# Fitting a nanobody to an acidic protein surface

A surface that mixes carboxylates with hydrophobic side chains poses a chemical problem: a binder has to cover the oily parts without stranding the nearby charges away from water or a polar partner. The target here, a Halobacterial output domain-containing protein from Haloarchaeobius, presents such a site. All structures and outcomes below are computed, and none has been confirmed by experiment.

Target sequence: MHEDEHTESKATVQRQFDFEGIDPSMAVVQTLAEATEQPPLQVETLFDYIDPDALDTLLRSSGHGDFEPVTSVVFSIEERTVTVGCDGFVVVAGP

Starting nanobody (VHH): EVQLVESGGGVVQPGGSLRLSCVASRIIYSIGIMAWYRQTPGNQRDWLATIFTSGNAMYADSVKGRFTVSRDNAKNTVYLQMNSLRPEDTALYYCRDLKRKYWGQGTLVTVSS

Structure prediction before any mutation:
Amino acid sequence: MHEDEHTESKATVQRQFDFEGIDPSMAVVQTLAEATEQPPLQVETLFDYIDPDALDTLLRSSGHGDFEPVTSVVFSIEERTVTVGCDGFVVVAGP
Amino acid sequence: EVQLVESGGGVVQPGGSLRLSCVASRIIYSIGIMAWYRQTPGNQRDWLATIFTSGNAMYADSVKGRFTVSRDNAKNTVYLQMNSLRPEDTALYYCRDLKRKYWGQGTLVTVSS
């Protein structure tokens, strides 16, 4: 029996995206919907925590350049921590 | 201030199609991330689709494959193409500017034989 794994492993969802094809903010919404088992209405909620256009701009400008002023963005939404890397990696952890 | 006006609703038979439009007026800049919702009497508004400034879109499972959202940034307009309509698609359809949190007045779609 994996008591601790049941609670902790369910709290983290990780996905890899190609930000040339999907917006970073869209990738966050999809990953968050999976982690919360809720429909993608979380885009509207995302505006309460971070500007999705700003997120997309920061991560796309840093994705493939020699100069990367931003390598990842970390923010909290409700009880979860969201990490978005310029390499396309999205992690939703928690609660 | 932004005003959103939906249009294109009407009465259609099951299996039919409609194309809704949402025009944003009084906007100095391009429209941002936009979404479509629908509402039946006595119920909350249900999210249907979101279209990002890139043109990429997300859909609720209930409409995926039947509805397509698109945008024309030069006209500050978003569209909802609704195909294979069913009686349960009968509702008041709204667009929303997610950044500014504005709603339109809605356009009524009735699907009945």
């Amino acid at each position: 029996m994996h008591e601790d794994e049941h609670t902790e492993s369910k709290a983290t969802v990780q996905r890899q995206f190609d930000f040339e094809g999907i917006d970073p903010s869209m990738a966050v919404v999809q990953t968050l919907a999976e982690a919360t088992e809720q429909p993608p209405l979380q885009v509207e909620t995302l505006f309460d925590y971070i500007d999705p256009d700003a997120l997309d701009t920061l991560l796309r400008s840093s994705g493939h350049g020699d100069f990367e002023p931003v390598t990842s963005v970390v923010f909290s939404i409700e009880e979860r921590t969201v990490t978005v890397g310029c390499d396309g990696f999205v992690v939703v952890a928690g609660p | 201030e932004v005003q959103l006006v939906e249009s294109g609703g009407g009465v259609v038979q099951p299996g039919g199609s409609l194309r809704l439009s949402c025009v944003a007026s009084r906007i100095i800049y391009s429209i941002g991330i936009m979404a479509w919702y629908r509402q039946t009497p006595g119920n909350q508004r249900d999210w249907l689709a979101t279209i990002f400034t890139s043109g990429n879109a997300m859909y609720a499972d209930s409409v995926k494959g039947r509805f397509t959202v698109s945008r024309d940034n030069a006209k500050n307009t978003v569209y909802l193409q609704m195909n294979s309509l069913r009686p349960e698609d009968t509702a008041l359809y709204y667009c929303r500017d997610l950044k500014r949190k504005y709603w339109g007045q809605g356009t009524l779609v009735t699907v009945s034989s």

Numbering runs sequentially along each chain and follows no antibody scheme. At the start, the binder's CDR2 lies against target D23, S25 and M26, its CDR1 reaches target F47 and P52, and its CDR3 faces the acids around F47. Framework residues meet target P40, L41 and E44. Each mutant is made from the running best, initially this starting design, and compared with it.

## CDR1 and the middle of CDR2

The double mutant I33K+T53N is expected to be a far weaker binder than the start. Before the swaps, binder I33 rests against target F47 and P52, and binder T53 hydrogen bonds to target D53. The mutant has no reliably predicted pose, so its contacts are unknown. Placing a charge on a hydrophobic patch may be costly, but the two swaps cannot be judged separately.

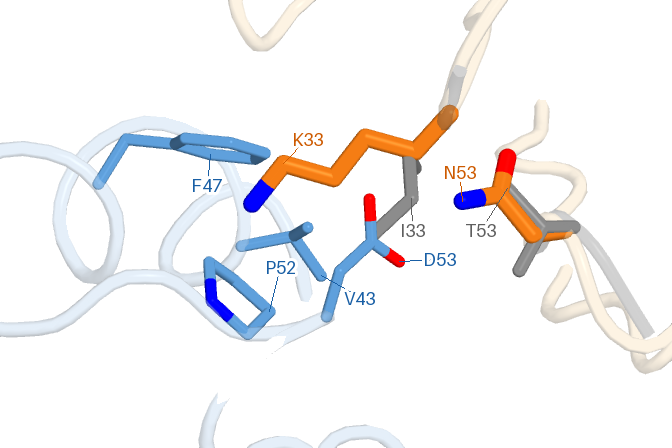
I33K+T53N laid onto the earlier design's pose near target V43, F47, P52 and D53, with old side chains gray, new ones orange and target residues blue. In every panel, a dashed line is a polar contact in that particular model; the text counts only contacts that most of the models share.

With F52W, the nanobody is expected to be a stronger binder. Binder F52 lies against target S25, M26 and V43. Tryptophan keeps the M26 and V43 contacts, extends to D23 and hydrogen bonds to S25. Its indole offers both a broader face and an NH donor, which plausibly suits a spot that is partly oily and partly polar. This mutant becomes the running best.

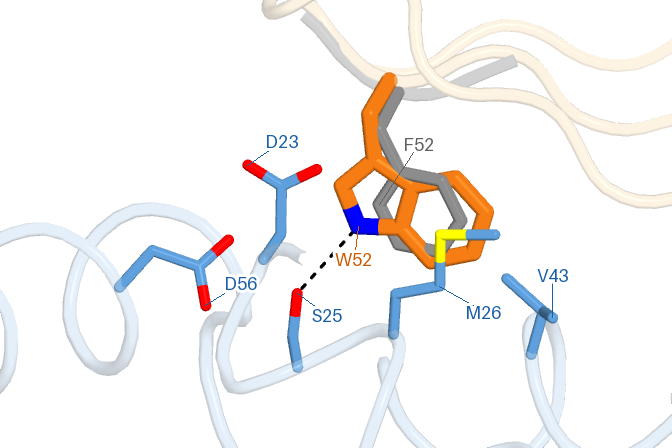
F52W beside target D23, S25, M26, V43 and D56.

S30N+W52F is expected to be a weaker binder. Neither serine nor asparagine at binder position 30 keeps a stable contact with the target. The restored phenylalanine touches target S25 and M26 but cannot supply the hydrogen bond, and binder N56 loses one to the backbone of target G21. The previous mutant points to W52F as a cause, leaving the effect of S30N unknown.

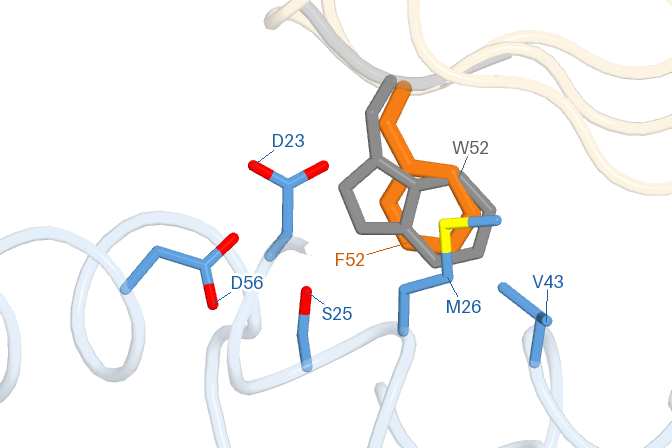
W52F among target D23, S25, M26, V43 and D56.

## Around target E44 and D23

In CDR3, R96H gives what is expected to be an about equally strong binder. The salt bridge from binder R96 to target E44 becomes a hydrogen bond from histidine. A full positive charge therefore seems dispensable at this position. The running best keeps R96.

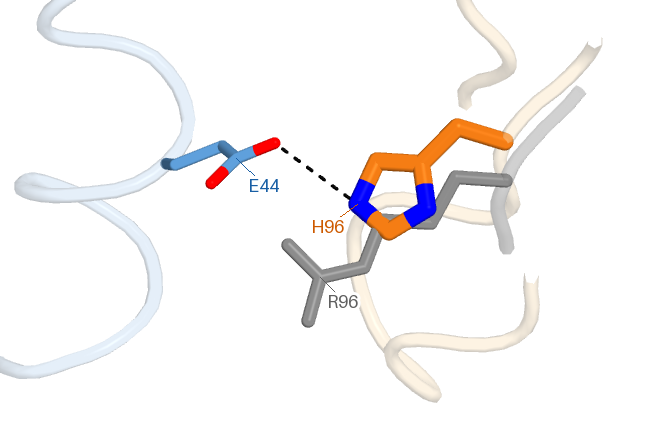
R96H next to target E44.

The CDR2 mutant N56I is expected to be a much weaker binder. Binder N56 hydrogen bonds to target D23 and the backbone of G21 while leaning on M26. Isoleucine retains only the M26 contact, and the nanobody shifts on the target. The two side chains are similar in size, so the amide's hydrogen bonds probably help hold the loop in place.

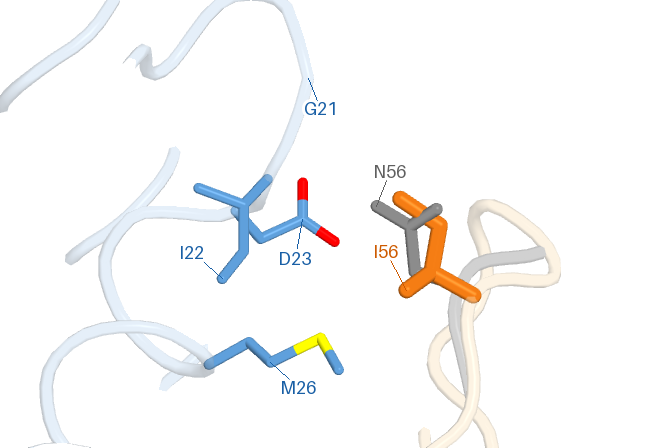
N56I with target G21, I22, D23 and M26.

After W52H, the design is expected to be a far weaker binder. Binder W52 covers target D23, M26 and V43 and bonds to S25, whereas the histidine mutant cannot be placed on the target with confidence. Histidine also has a ring NH, which suggests that a donor is insufficient without the reach and surface of the indole.

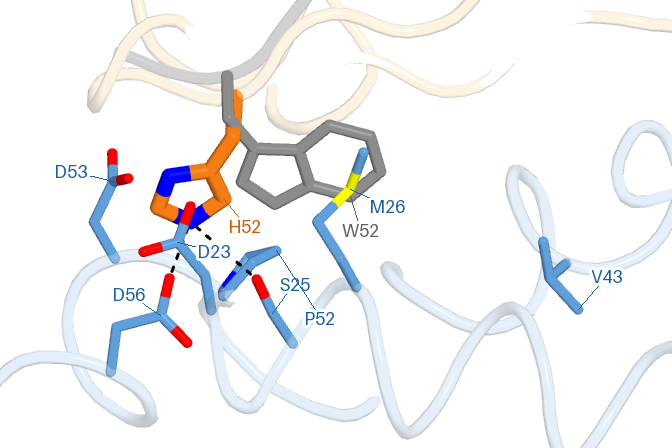
W52H near target D23, S25, M26, V43, P52, D53 and D56.

Together, R96Y+K101I are expected to make a weaker binder. Two salt bridges disappear: binder Y96 only grazes target E44, and binder I101 has no lasting contact where lysine paired with target D48. The tolerance of R96H makes the lost D48 pairing a reasonable suspect, although the bulky tyrosine could also contribute.

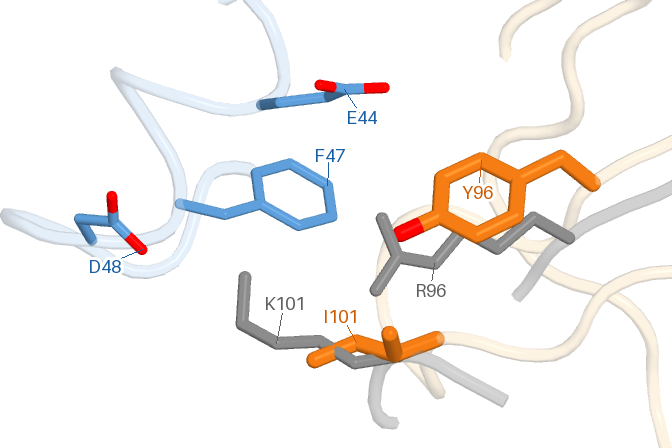
R96Y+K101I facing target E44, F47 and D48.

T50P+S54H, both in CDR2, yields what is expected to be a much weaker binder. Binder P50 rests on target V43, which threonine only brushes, and binder H54 keeps serine's hydrogen bond to target D23. These contacts do not explain the drop. Nearby, however, binder N56 loses its bond to the target G21 backbone, so the rigid proline, the larger histidine or both may distort the loop.

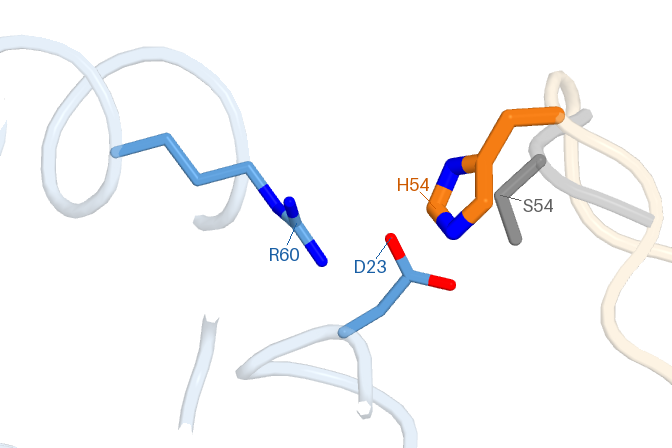
S54H with target D23 and R60.

The single mutant S54P is expected to be a far weaker binder. Proline lacks the hydroxyl that links binder S54 to target D23, and the binder's W52 and N56 lose their contacts with that aspartate too. Farther away, binder R96 parts from target E44, while binder K99 gains a salt bridge to target D53. Proline also restricts the backbone and removes its NH, which may be why one swap unsettles a whole network.

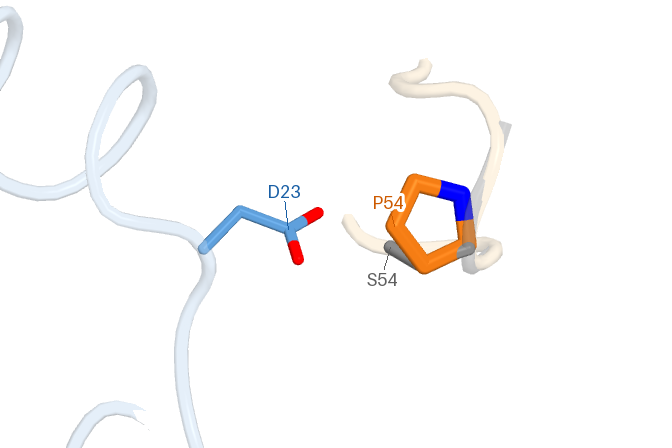
S54P beside target D23.

A nanobody carrying S54K+L98Y is expected to be a much weaker binder. Binder K54 gives up the hydrogen bond to target D23 and sits near the positive charge of target R60. Binder Y98 keeps leucine's contacts with target V43 and F47 and adds E44. Elsewhere, binder K99 gains a bridge to target D53, but binder W47, N56 and M58 lose contacts with target L41, D23 and M26, respectively. Neither swap is isolated, though repulsion is a plausible contributor: even on an acidic target, a lysine can land beside an arginine.

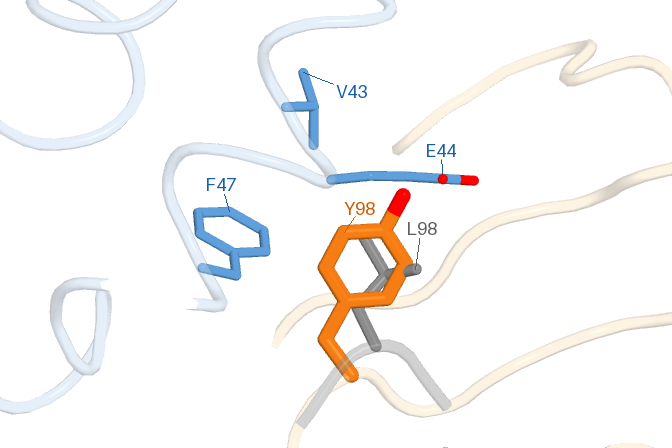
L98Y against target V43, E44 and F47.

R96G is expected to be about as strong a binder as the running best. Glycine has no side chain to pair with target E44, but the binder's framework residue R45 forms a salt bridge to it instead. That substitute may account for the tolerance, and it shows why the neighbours of a swap are worth checking. R96 stays.

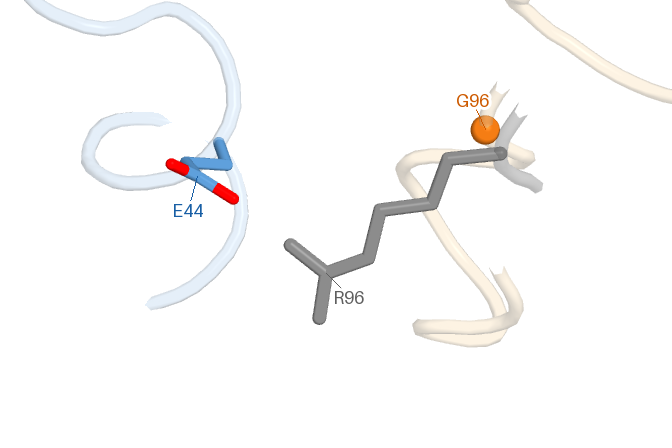
R96G opposite target E44.

## CDR2 between target M26 and D53

The W52V mutant is expected to be a far weaker binder. No dependable pose emerges to compare with tryptophan's contacts at target D23, S25, M26 and V43. Valine is short, branched and unable to donate a side-chain hydrogen bond, so hydrophobic character alone appears inadequate here.

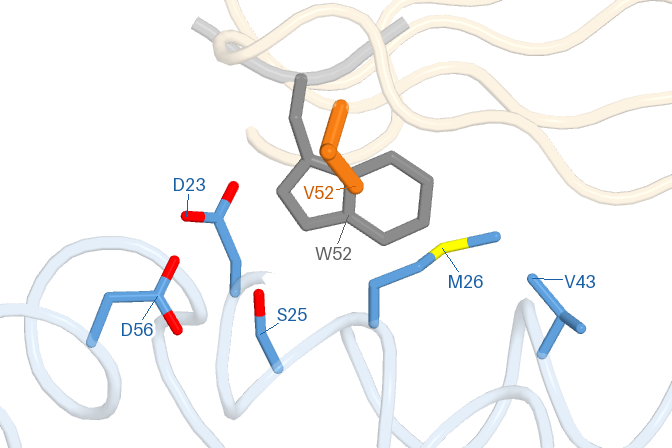
W52V with target D23, S25, M26, V43 and D56.

With T50A+T53K, the design is expected to be a stronger binder. Binder A50 gives up threonine's glancing contact with target V43. Binder T53, which only skims target D53 in the running best, becomes a lysine that forms a salt bridge with it. The long, charged side chain is an appealing explanation, but the alanine may help too, and the credit belongs to the pair. Both swaps join W52 in the running best.

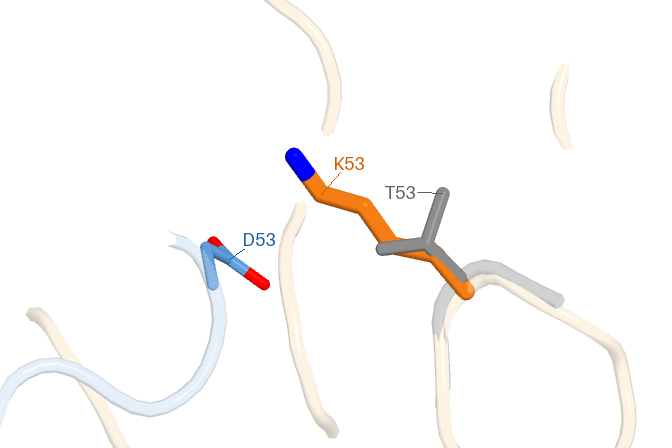
T53K next to target D53.

On this background, W52Y is expected to be a much weaker binder. Binder W52 now lies against target D23, M26 and V29 and still bonds to S25, while the tyrosine mutant's placement is uncertain. Tyrosine is aromatic and can donate a hydrogen bond, but it does so from the tip of a single ring. The site seems to prefer the particular shape and donor position of an indole.

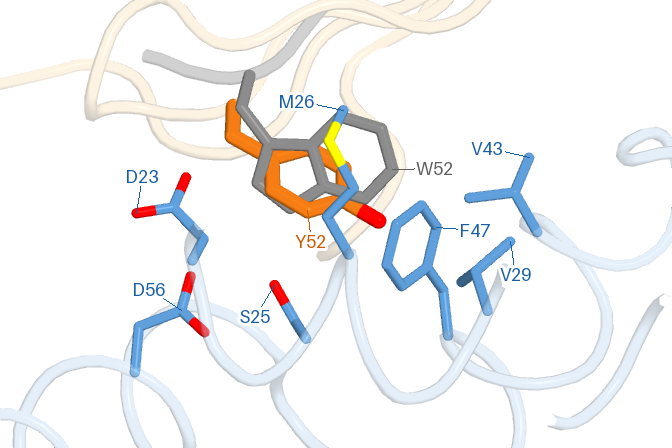
W52Y among target D23, S25, M26, V29, V43, F47 and D56.

## CDR3 beside target F47 and P52

K99I produces what is expected to be a stronger binder. Binder K99 lies along target D51 and forms a salt bridge with it, whereas isoleucine settles against target P52. The framework also gains hydrogen bonds, from binder Y37 to the backbone of target L41, and backbone-mediated ones from binder R45 and W47 to target Q42. An exposed salt bridge often yields little because both charges are already well hydrated, and a nonpolar contact here may let the nanobody seat more closely. I99 is carried forward.

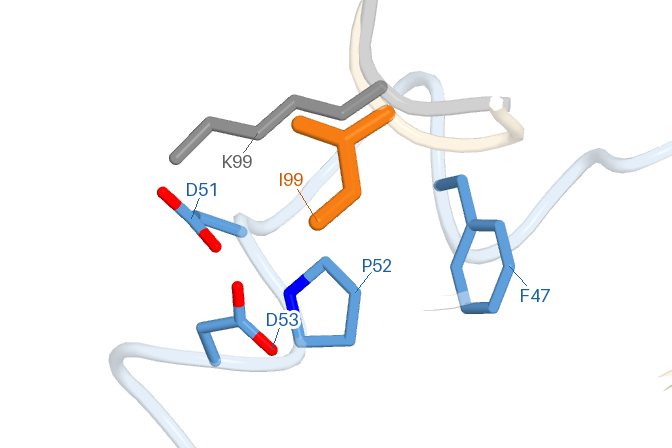
K99I near target F47, D51, P52 and D53.

L98M is expected to be a binder of much the same strength. Binder L98 now touches target L41 and F47, and methionine keeps both while also reaching E44. Either hydrophobic side chain appears to serve, with no evident benefit from the extra contact. The running best retains L98.

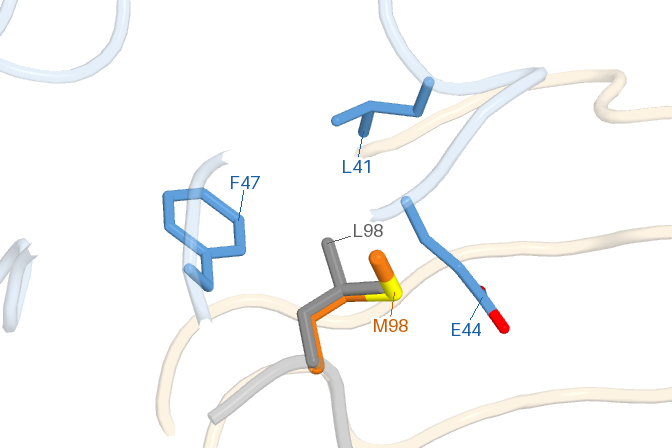
L98M beside target L41, E44 and F47.

## The whole interface

The overall best design is T50A+F52W+T53K+K99I. It is expected to be a far stronger binder than the start, and its interface is predicted with confidence.

Final sequence: EVQLVESGGGVVQPGGSLRLSCVASRIIYSIGIMAWYRQTPGNQRDWLAAIWKSGNAMYADSVKGRFTVSRDNAKNTVYLQMNSLRPEDTALYYCRDLIRKYWGQGTLVTVSS

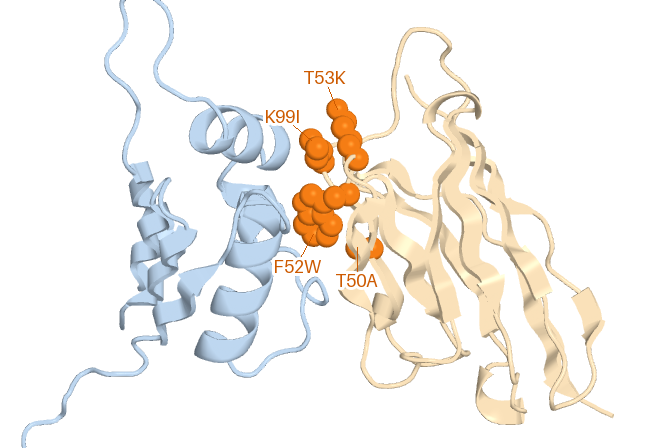
The whole final complex, with the target pale blue, the binder pale orange and the side chains that differ from the start as orange spheres.

The predictions favor a closely fitted CDR2. Binder position 52 calls for tryptophan, which covers target M26 and bonds to S25. Phenylalanine does less well, and histidine, valine and tyrosine do far worse. Beside it, the small polar side chains of binder S54 and N56 satisfy target D23. Lysine at binder position 53, paired with target D53, is favored together with alanine at 50.

Around target F47 and P52, the favored binder side chains are hydrophobic: I33, leucine or methionine at 98, and isoleucine at 99. Binder K101 is probably worth keeping opposite target D48, while position 96 accepts arginine, histidine or glycine. Binder Y37, R45, W47 and M58 complete the modelled interface, although no swap tests them.

The predictions argue against proline at binder position 54 and against trading the amide at 56 for a hydrocarbon. With less certainty, because the evidence comes from double mutants, they also discourage lysine at 33, proline at 50 and large or basic residues at 54. Despite the target's acidity, they favor positive charge only at selected carboxylates, with nonpolar side chains covering the hydrophobic surface between them.